# Fitting a nanobody to a plasmid stabilization protein

How does a binder cover an oily patch that has charged residues at its edge? The target, a plasmid stabilization protein from the Nitrospinae/Tectomicrobia group, presents leucine, isoleucine and tryptophan on its strands, with acidic side chains nearby. A nanobody must bury the first kind while accommodating the second.

Target sequence: MIPVIFHQDAEAELKEAIAYYERQRAGLGISFQTEVEEAVQLIQQNPRRFPRHHEFGLRGYQTKRFPYTIFYLELDEAAWIVAVAHQRRRPGYWAHRISM

Starting nanobody: QVQLVESGGGLVQAGGSLRLSCAASGNISSIAIMGWYRQTPGSQRELVATIWMHTSGPAGNTNYVDSVKGRFTISGDNAKNTVYLQMSSLKPEDTAVYYCNLRSYNPRTGGFDTYWGQGTQVTVSS

Predicted complex (target, then binder):
Amino acid sequence: MIPVIFHQDAEAELKEAIAYYERQRAGLGISFQTEVEEAVQLIQQNPRRFPRHHEFGLRGYQTKRFPYTIFYLELDEAAWIVAVAHQRRRPGYWAHRISM
Amino acid sequence: QVQLVESGGGLVQAGGSLRLSCAASGNISSIAIMGWYRQTPGSQRELVATIWMHTSGPAGNTNYVDSVKGRFTISGDNAKNTVYLQMSSLKPEDTAVYYCNLRSYNPRTGGFDTYWGQGTQVTVSS
């Protein structure tokens, strides 16, 4: 299986979201973390599993229970998690993370 | 024009330590792999260690050849586009020219552009 690697800002977004949901209700942040971990496992098993979005070929997984999209690039040697993006954020706010 | 500036090589006694550094400059993607290869006369260039730049922590973002695991540590300074190789418990077998390598993601092609340094000699005496 190829490694799944987080951009430092994507990891920060994940941690902040987990903390936010846990403050709303005990156990909710753990539920968010679990869904993201399951998505990461699916990406690791098949990096081409989820559809591409338009800008520069990024693929996206939309979480089922939370309003987040995990944007990533499938690269020859890794899957690169570019953003853990709340769906209300402007599309492409993360573009600088891939030199666009 | 991408440039790689290597430093830190030299002569060291077996069991000793050295720290290599390589600073990358020029038009480089924020998605980049940096690292070192090494070569002895009469042999092919061998991977030593790589790191994905601009990532959190070392888990999953580093790779080492088995012969250096536990003795060498690769790390990065994202602000300076600089990679370091801390070499400890050095053995005569580690004697080689060490070459810095950069692979910079090119979103126009969807692939990586590859760059090499000129190399720095590491000599480990017994």
């Amino acid at each position: 299986m190829i490694p799944v690697i987080f951009h430092q800002d994507a990891e920060a977004e994940l941690k902040e979201a987990i903390a936010y949901y846990e403050r709303q209700r005990a156990g909710l942040g753990i539920s968010f973390q679990t869904e993201v971990e399951e998505a990461v496992q699916l990406i690791q098993q098949n990096p081409r599993r989820f559809p591409r979005h338009h800008e520069f070929g990024l693929r996206g997984y939309q979480t089922k229970r939370f309003p987040y999209t995990i944007f990533y690039l499938e690269l020859d040697e890794a899957a690169w998690i570019v953003a853990v993006a709340h769906q209300r954020r402007r599309p492409g706010y993360w573009a600088h993370r891939i030199s666009m | 024009q991408v440039q790689l500036v290597e430093s830190g090589g030299g002569l060291v006694q077996a069991g000793g330590s050295l720290r290599l550094s390589c600073a990358a400059s020029g038009n480089i993607s924020s998605i980049a792999i940096m690292g070192w290869y090494r070569q002895t006369p009469g042999s092919q260039r061998e991977l030593v260690a790589t790191i994905w730049m601009h990532t959190s922590g070392p888990a999953g973002n580093t790779n080492y050849v088995d012969s250096v695991k536990g003795r060498f540590t690769i790390s990065g300074d994202n602000a300076k586009n600089t990679v370091y190789l801390q070499m400890s418990s050095l053995k005569p077998e580690d004697t080689a020219v060490y070459y810095c390598n950069l692979r910079s993601y090119n979103p126009r092609t969807g692939g990586f552009d590859t760059y090499w340094g000129q190399g720095t000699q590491v000599t480990v005496s017994s």

Each effect described here rests on a model's assessment of the interface, so structures and outcomes are computed rather than measured. Numbering runs sequentially along each chain, with no antibody scheme. Every replacement is in the binder, and each round builds on, and is compared with, the best design so far.

## S29Q + Y105R

Ser29 in CDR1 grazes target Ile98 and Ser99, while Tyr105 in CDR3 packs on target Leu73 and Leu75. What do glutamine and arginine do here?

Predicted affinity decreases sharply, and the model finds no reliable pose. A charge against two leucines is a plausible cause, though either replacement could contribute.

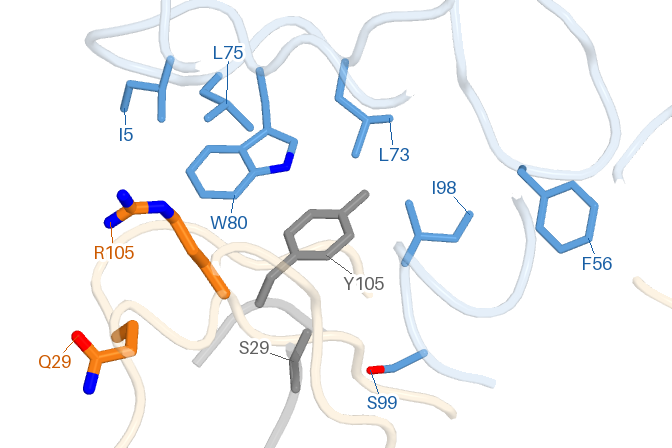
S29Q + Y105R near target Leu73, Leu75 and Ile98, with old side chains gray, new ones orange and target residues blue. In every panel, a dashed line is a polar contact in that particular model; the description keeps to bonds found in a majority of the models.

## Y105L

Can leucine take over from Tyr105 against the same two target leucines?

The variant is predicted to bind far worse, with no dependable placement. Being hydrophobic is apparently not enough, and the ring's reach or flat face may matter.

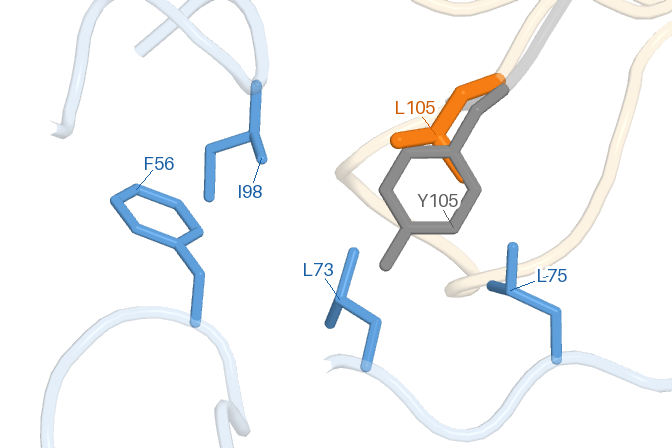
Y105L laid onto the earlier design's pose, near target Phe56, Leu73, Leu75 and Ile98.

## S56H + F112L

Ser56 in CDR2 hydrogen-bonds to target Glu11, and Phe112 in CDR3 rests on target Leu75. How do histidine and leucine compare?

Predicted affinity hardly moves, so the starting design stays. His56 keeps the hydrogen bond and packs on target Gln8 and Glu11, while Leu112 still meets Leu75. Both seem to preserve the original roles.

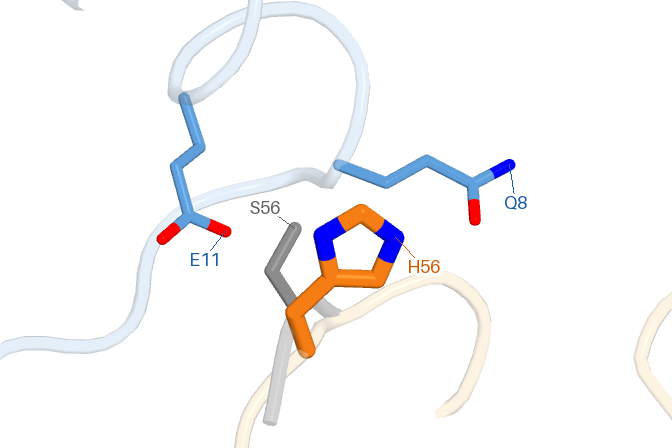
S56H beside target Gln8 and Glu11.

## S56M

What if methionine replaces Ser56, the partner of target Glu11?

This design is less likely to bind, by the model, and its position is uncertain. Unlike serine or histidine, methionine cannot donate a side-chain hydrogen bond, which probably explains the loss.

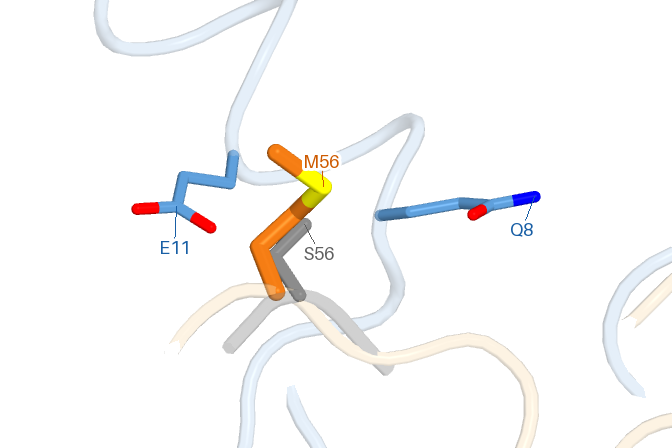
S56M beside target Gln8 and Glu11.

## R103L

Arg103 in CDR3 forms a salt bridge with target Glu77. How does leucine fare there?

A weaker binder is expected, and no clear pose emerges. Leucine presumably leaves this acidic edge without a positive partner.

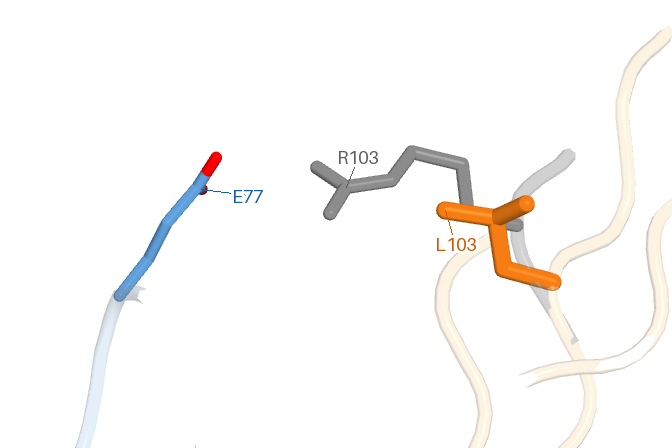
R103L near target Glu77.

## F112H

Phe112 lies against target Leu75. What happens with histidine's ring instead?

Predicted affinity decreases, and the arrangement becomes uncertain. The small, polar ring may fit poorly against the leucine.

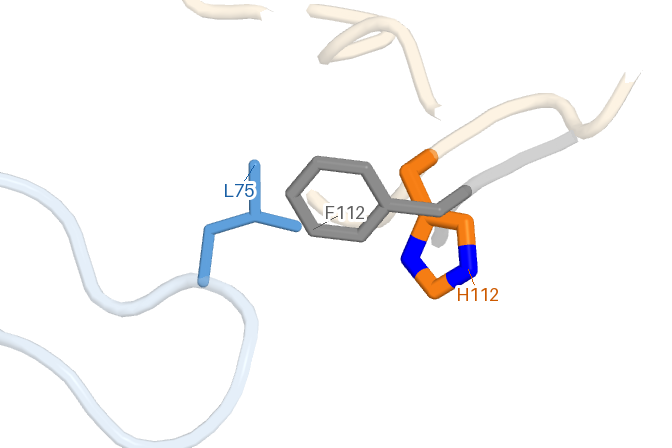
F112H near target Leu75.

## I31M

Ile31 in CDR1 packs on target Trp80 and Ile98. What does methionine make of this spot?

The model predicts worse binding and cannot settle on a pose. A flexible, unbranched chain may fill the space less snugly.

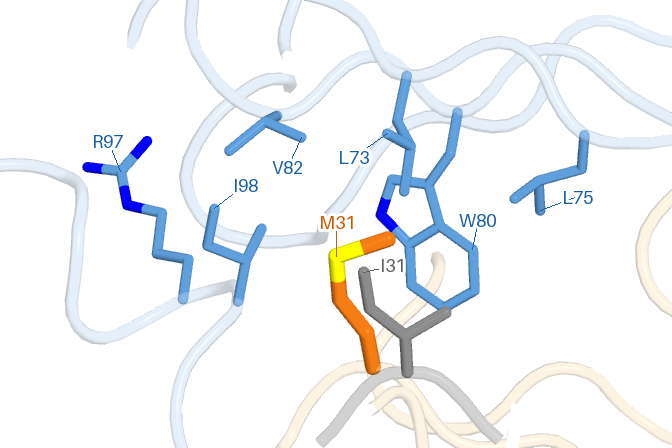
I31M among target Leu73, Leu75, Trp80 and Ile98.

## S30E + Y105Q

Ser30 in CDR1 sits against target Arg97, and Tyr105 covers target Leu73 and Leu75. What follows from glutamate and glutamine?

The pair is much less likely to bind, by the model, and has no trustworthy pose. Given Y105L, losing the ring could be enough, so this round says little about Glu30.

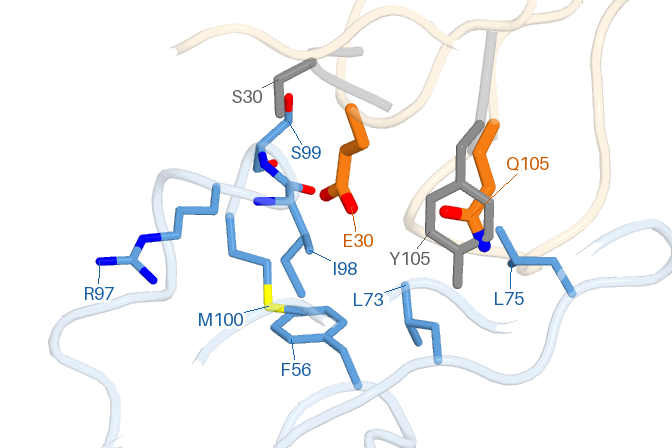
S30E + Y105Q laid onto the earlier design's pose, near target Leu73, Leu75 and Arg97.

## R103T + P107E

Arg103 pairs with target Glu77, while Pro107 in CDR3 brushes target Ile98 and Ser99. How do threonine and glutamate change things?

Predicted affinity falls steeply, with no credible placement. The pair removes a positive charge, adds a negative one and may loosen the loop, but these effects cannot be separated.

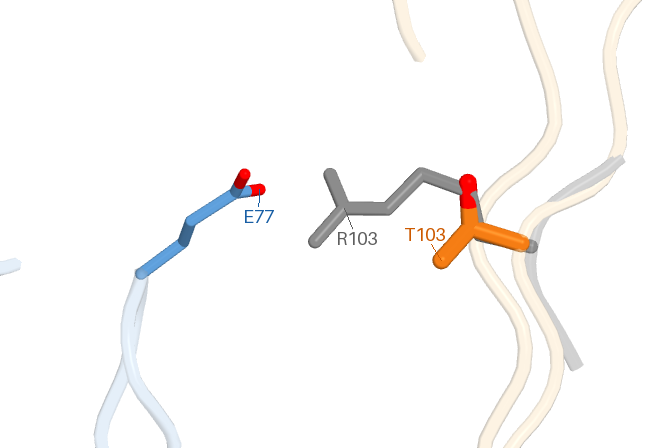
R103T laid onto the earlier design's pose, near target Glu77.

## I31W

What does tryptophan do in place of Ile31, against target Trp80 and Ile98?

It is expected to make a far weaker binder, and the pose is unresolved. The double ring is probably too bulky.

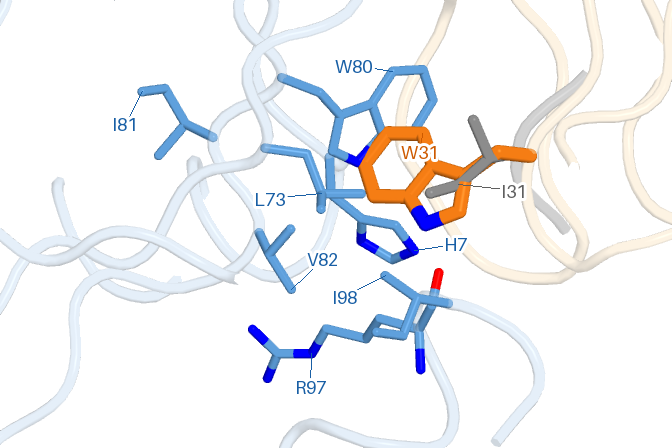
I31W laid onto the earlier design's pose, near target Leu73, Trp80 and Ile98.

## W52Y + F112Q

Trp52 in CDR2 packs on target Ile5, Leu75, Ala78 and Trp80, and Phe112 touches target Leu75. What comes of tyrosine and glutamine?

The design is predicted to bind far better, and it becomes the best design so far. Tyr52 keeps to Ile5 and Trp80. Gln112 still packs on Leu75 and adds a hydrogen bond to the target backbone at Asp76.

Elsewhere, binder Ser29 and Ser30 gain hydrogen bonds to the target's Ile98 backbone and His7 respectively, and binder Ile31 reaches target Leu73. Some contacts go, including binder Arg103's bridge to target Glu77. The nanobody seems to settle differently, and neither replacement can take sole credit.

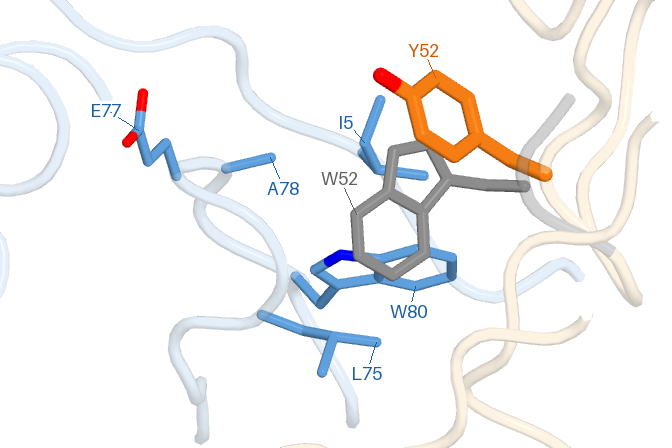
W52Y near target Ile5, Leu75, Ala78 and Trp80.

## Y52W + Q112E

Tyr52 rests on target Ile5 and Trp80, while Gln112 touches target Leu75 and bonds to the Asp76 backbone. What about tryptophan paired with glutamate?

Predicted affinity drops greatly, and no reliable pose remains. Glutamate lacks glutamine's hydrogen-bond donor and may be repelled by Asp76, though the returning tryptophan could also matter.

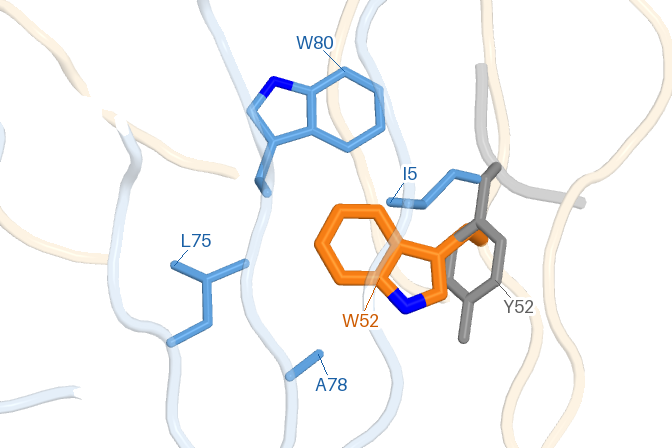
Y52W near target Ile5, Leu75, Ala78 and Trp80.

## I31L

Ile31 now contacts target His7, Leu73, Trp80 and Ile98. How does its isomer leucine compare?

The model predicts far worse binding. Leu31 keeps these contacts except His7, and binder Asn106 leaves target Met100. Such modest changes hardly explain the size of the loss, but branching next to the backbone may be important.

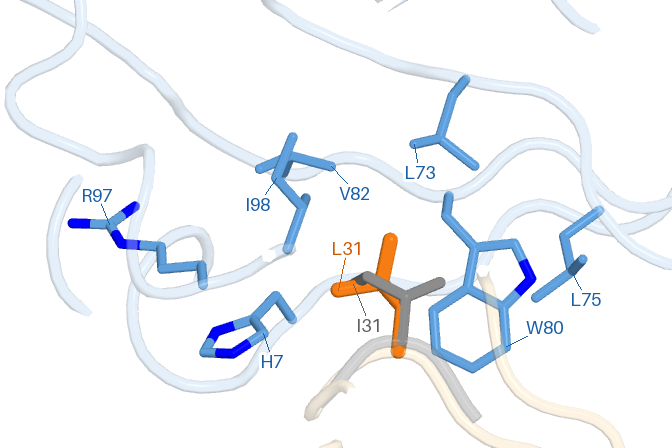
I31L among target His7, Leu73, Trp80 and Ile98.

## P58K

Pro58 in CDR2 has no lasting contact with the target. What does lysine do there?

Predicted affinity is essentially unchanged, and the replacement is not kept. Lys58 finds no steady partner either, which likely explains the indifference.

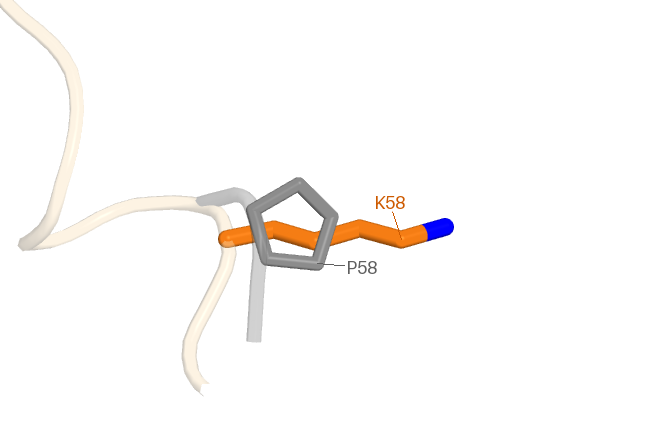
P58K, with no target residue close enough to be drawn.

## I33A

Ile33 in CDR1 packs on target Leu75, Asp76 and Trp80. What is the effect of trimming it to alanine?

The variant is about as likely to bind, by the model, and Ile33 stays. Ala33 only skims those residues, and binder Tyr105 and Asn106 lose touch with target Leu75 and Met100 respectively. This packing appears dispensable.

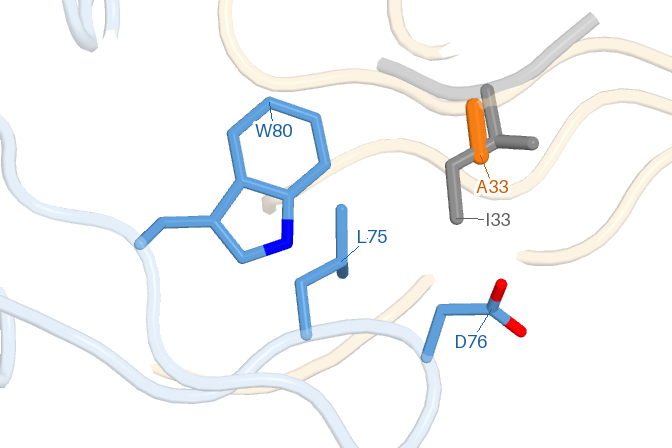
I33A near target Leu75, Asp76 and Trp80.

## I31Y

How does tyrosine fare in place of Ile31, among target His7, Leu73, Trp80 and Ile98?

A much weaker binder is expected, with no settled pose. As with tryptophan, the ring probably crowds the pocket.

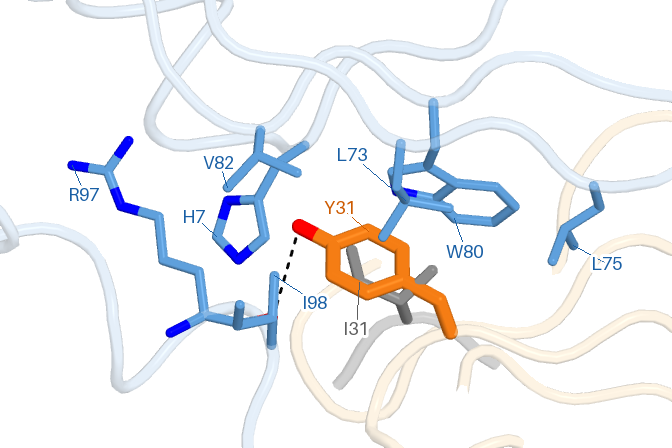
I31Y among target His7, Leu73, Trp80 and Ile98.

## R103K

Arg103 now forms its salt bridge with target Asp76. What changes with lysine?

Predicted affinity increases, making this the best design so far. Lys103 keeps the bridge and also packs on Asp76, as does binder Gln112. Binder Tyr105 shifts from target Leu75 to target Leu58. The slimmer cation may allow a closer fit while retaining the charge that leucine and threonine lack.

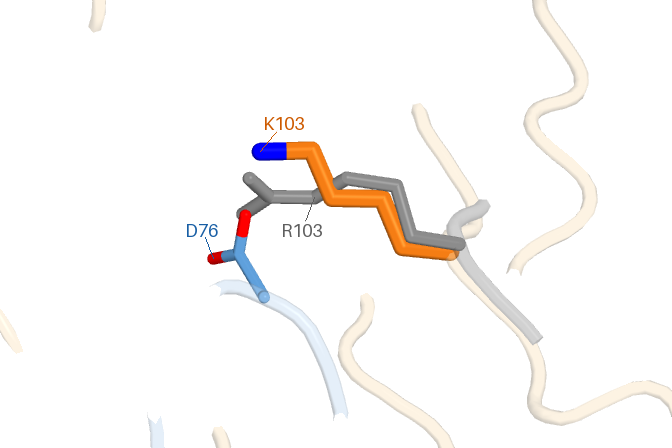
R103K beside target Asp76.

## S30E

Ser30 lightly touches target His7, Arg97 and Ser99 at this stage. What does glutamate do on its own?

The design is expected to be a stronger binder, and Glu30 is carried forward. It hydrogen-bonds to His7, packs on Arg97 and forms a backbone-to-backbone hydrogen bond with that arginine. Binder Ser29 also bonds to the Arg97 backbone. This anchoring of CDR1 seems to outweigh the like charge of nearby target Asp9. The earlier loss with S30E + Y105Q may therefore stem from Gln105, although the surrounding design differs.

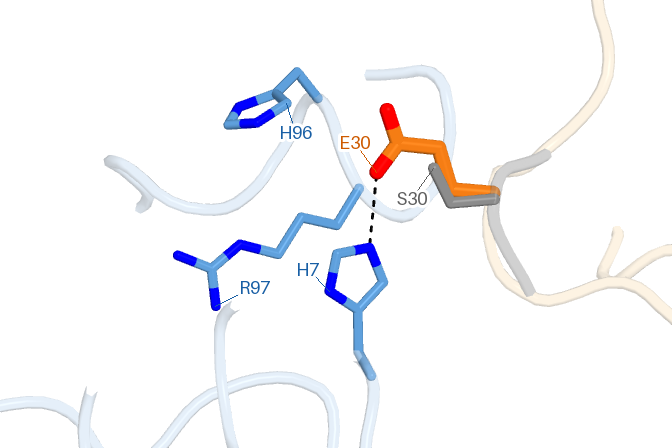
S30E near target His7, His96 and Arg97.

## I31V + T55V

Ile31 now packs on target His7, Leu73, Leu75, Trp80 and Val82, while Thr55 in CDR2 grazes target Ile5, Phe6, Gln8 and Trp80. What do two valines do?

Predicted affinity stays level, and neither is kept. Val31 retains Leu73 and Trp80 and makes a backbone hydrogen bond with target Arg97, while Val55 packs on Ile5 and Trp80. Valine shares isoleucine's branching next to the backbone, which may explain the tolerance, though Val55 could be offsetting a loss.

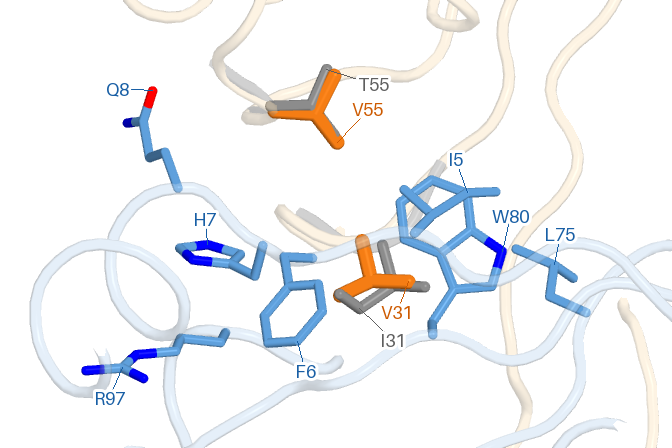
I31V + T55V near target Ile5, His7, Leu75, Trp80 and Arg97.

## The design as a whole

The best design overall carries S30E + W52Y + R103K + F112Q. It is predicted to bind far better than the start, and the model places it with confidence.

Final nanobody: QVQLVESGGGLVQAGGSLRLSCAASGNISEIAIMGWYRQTPGSQRELVATIYMHTSGPAGNTNYVDSVKGRFTISGDNAKNTVYLQMSSLKPEDTAVYYCNLKSYNPRTGGQDTYWGQGTQVTVSS

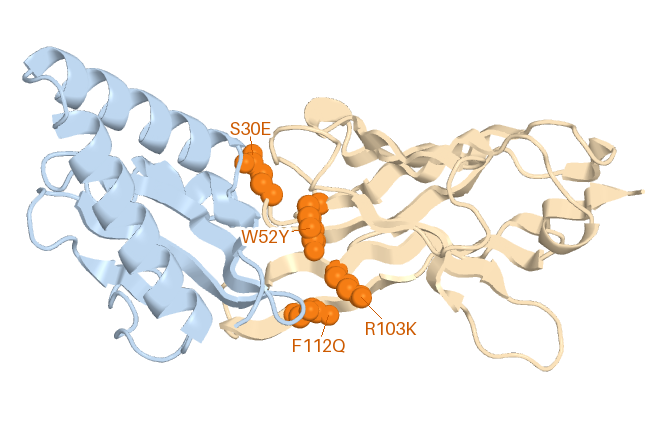
The whole final complex, with the target pale blue, the binder pale orange and side chains that differ from the start as orange spheres.

## What this target wants

The predictions favor closely fitted packing on the target's strands. Binder position 31 suits isoleucine against target Leu73, Leu75 and Trp80, with valine tolerated alongside T55V. Position 105 favors tyrosine, which ends up against target Leu58, Leu73 and Ile98. Tyr52, on target Ile5 and Trp80, is favored together with Gln112, which combines packing on target Leu75 with a backbone hydrogen bond.

Around that core, the model favors matched polar partners: lysine at 103 for target Asp76, glutamate at 30 for target His7 and Arg97, and a hydrogen-bond donor at 56 for target Glu11. Positions 33 and 58 appear more forgiving.

The predictions argue against leucine, methionine or aromatic rings at 31, losing the ring at 105 or the positive charge at 103, and methionine at 56. They also disfavor histidine at 112 in the starting design, and glutamate there when paired with Trp52.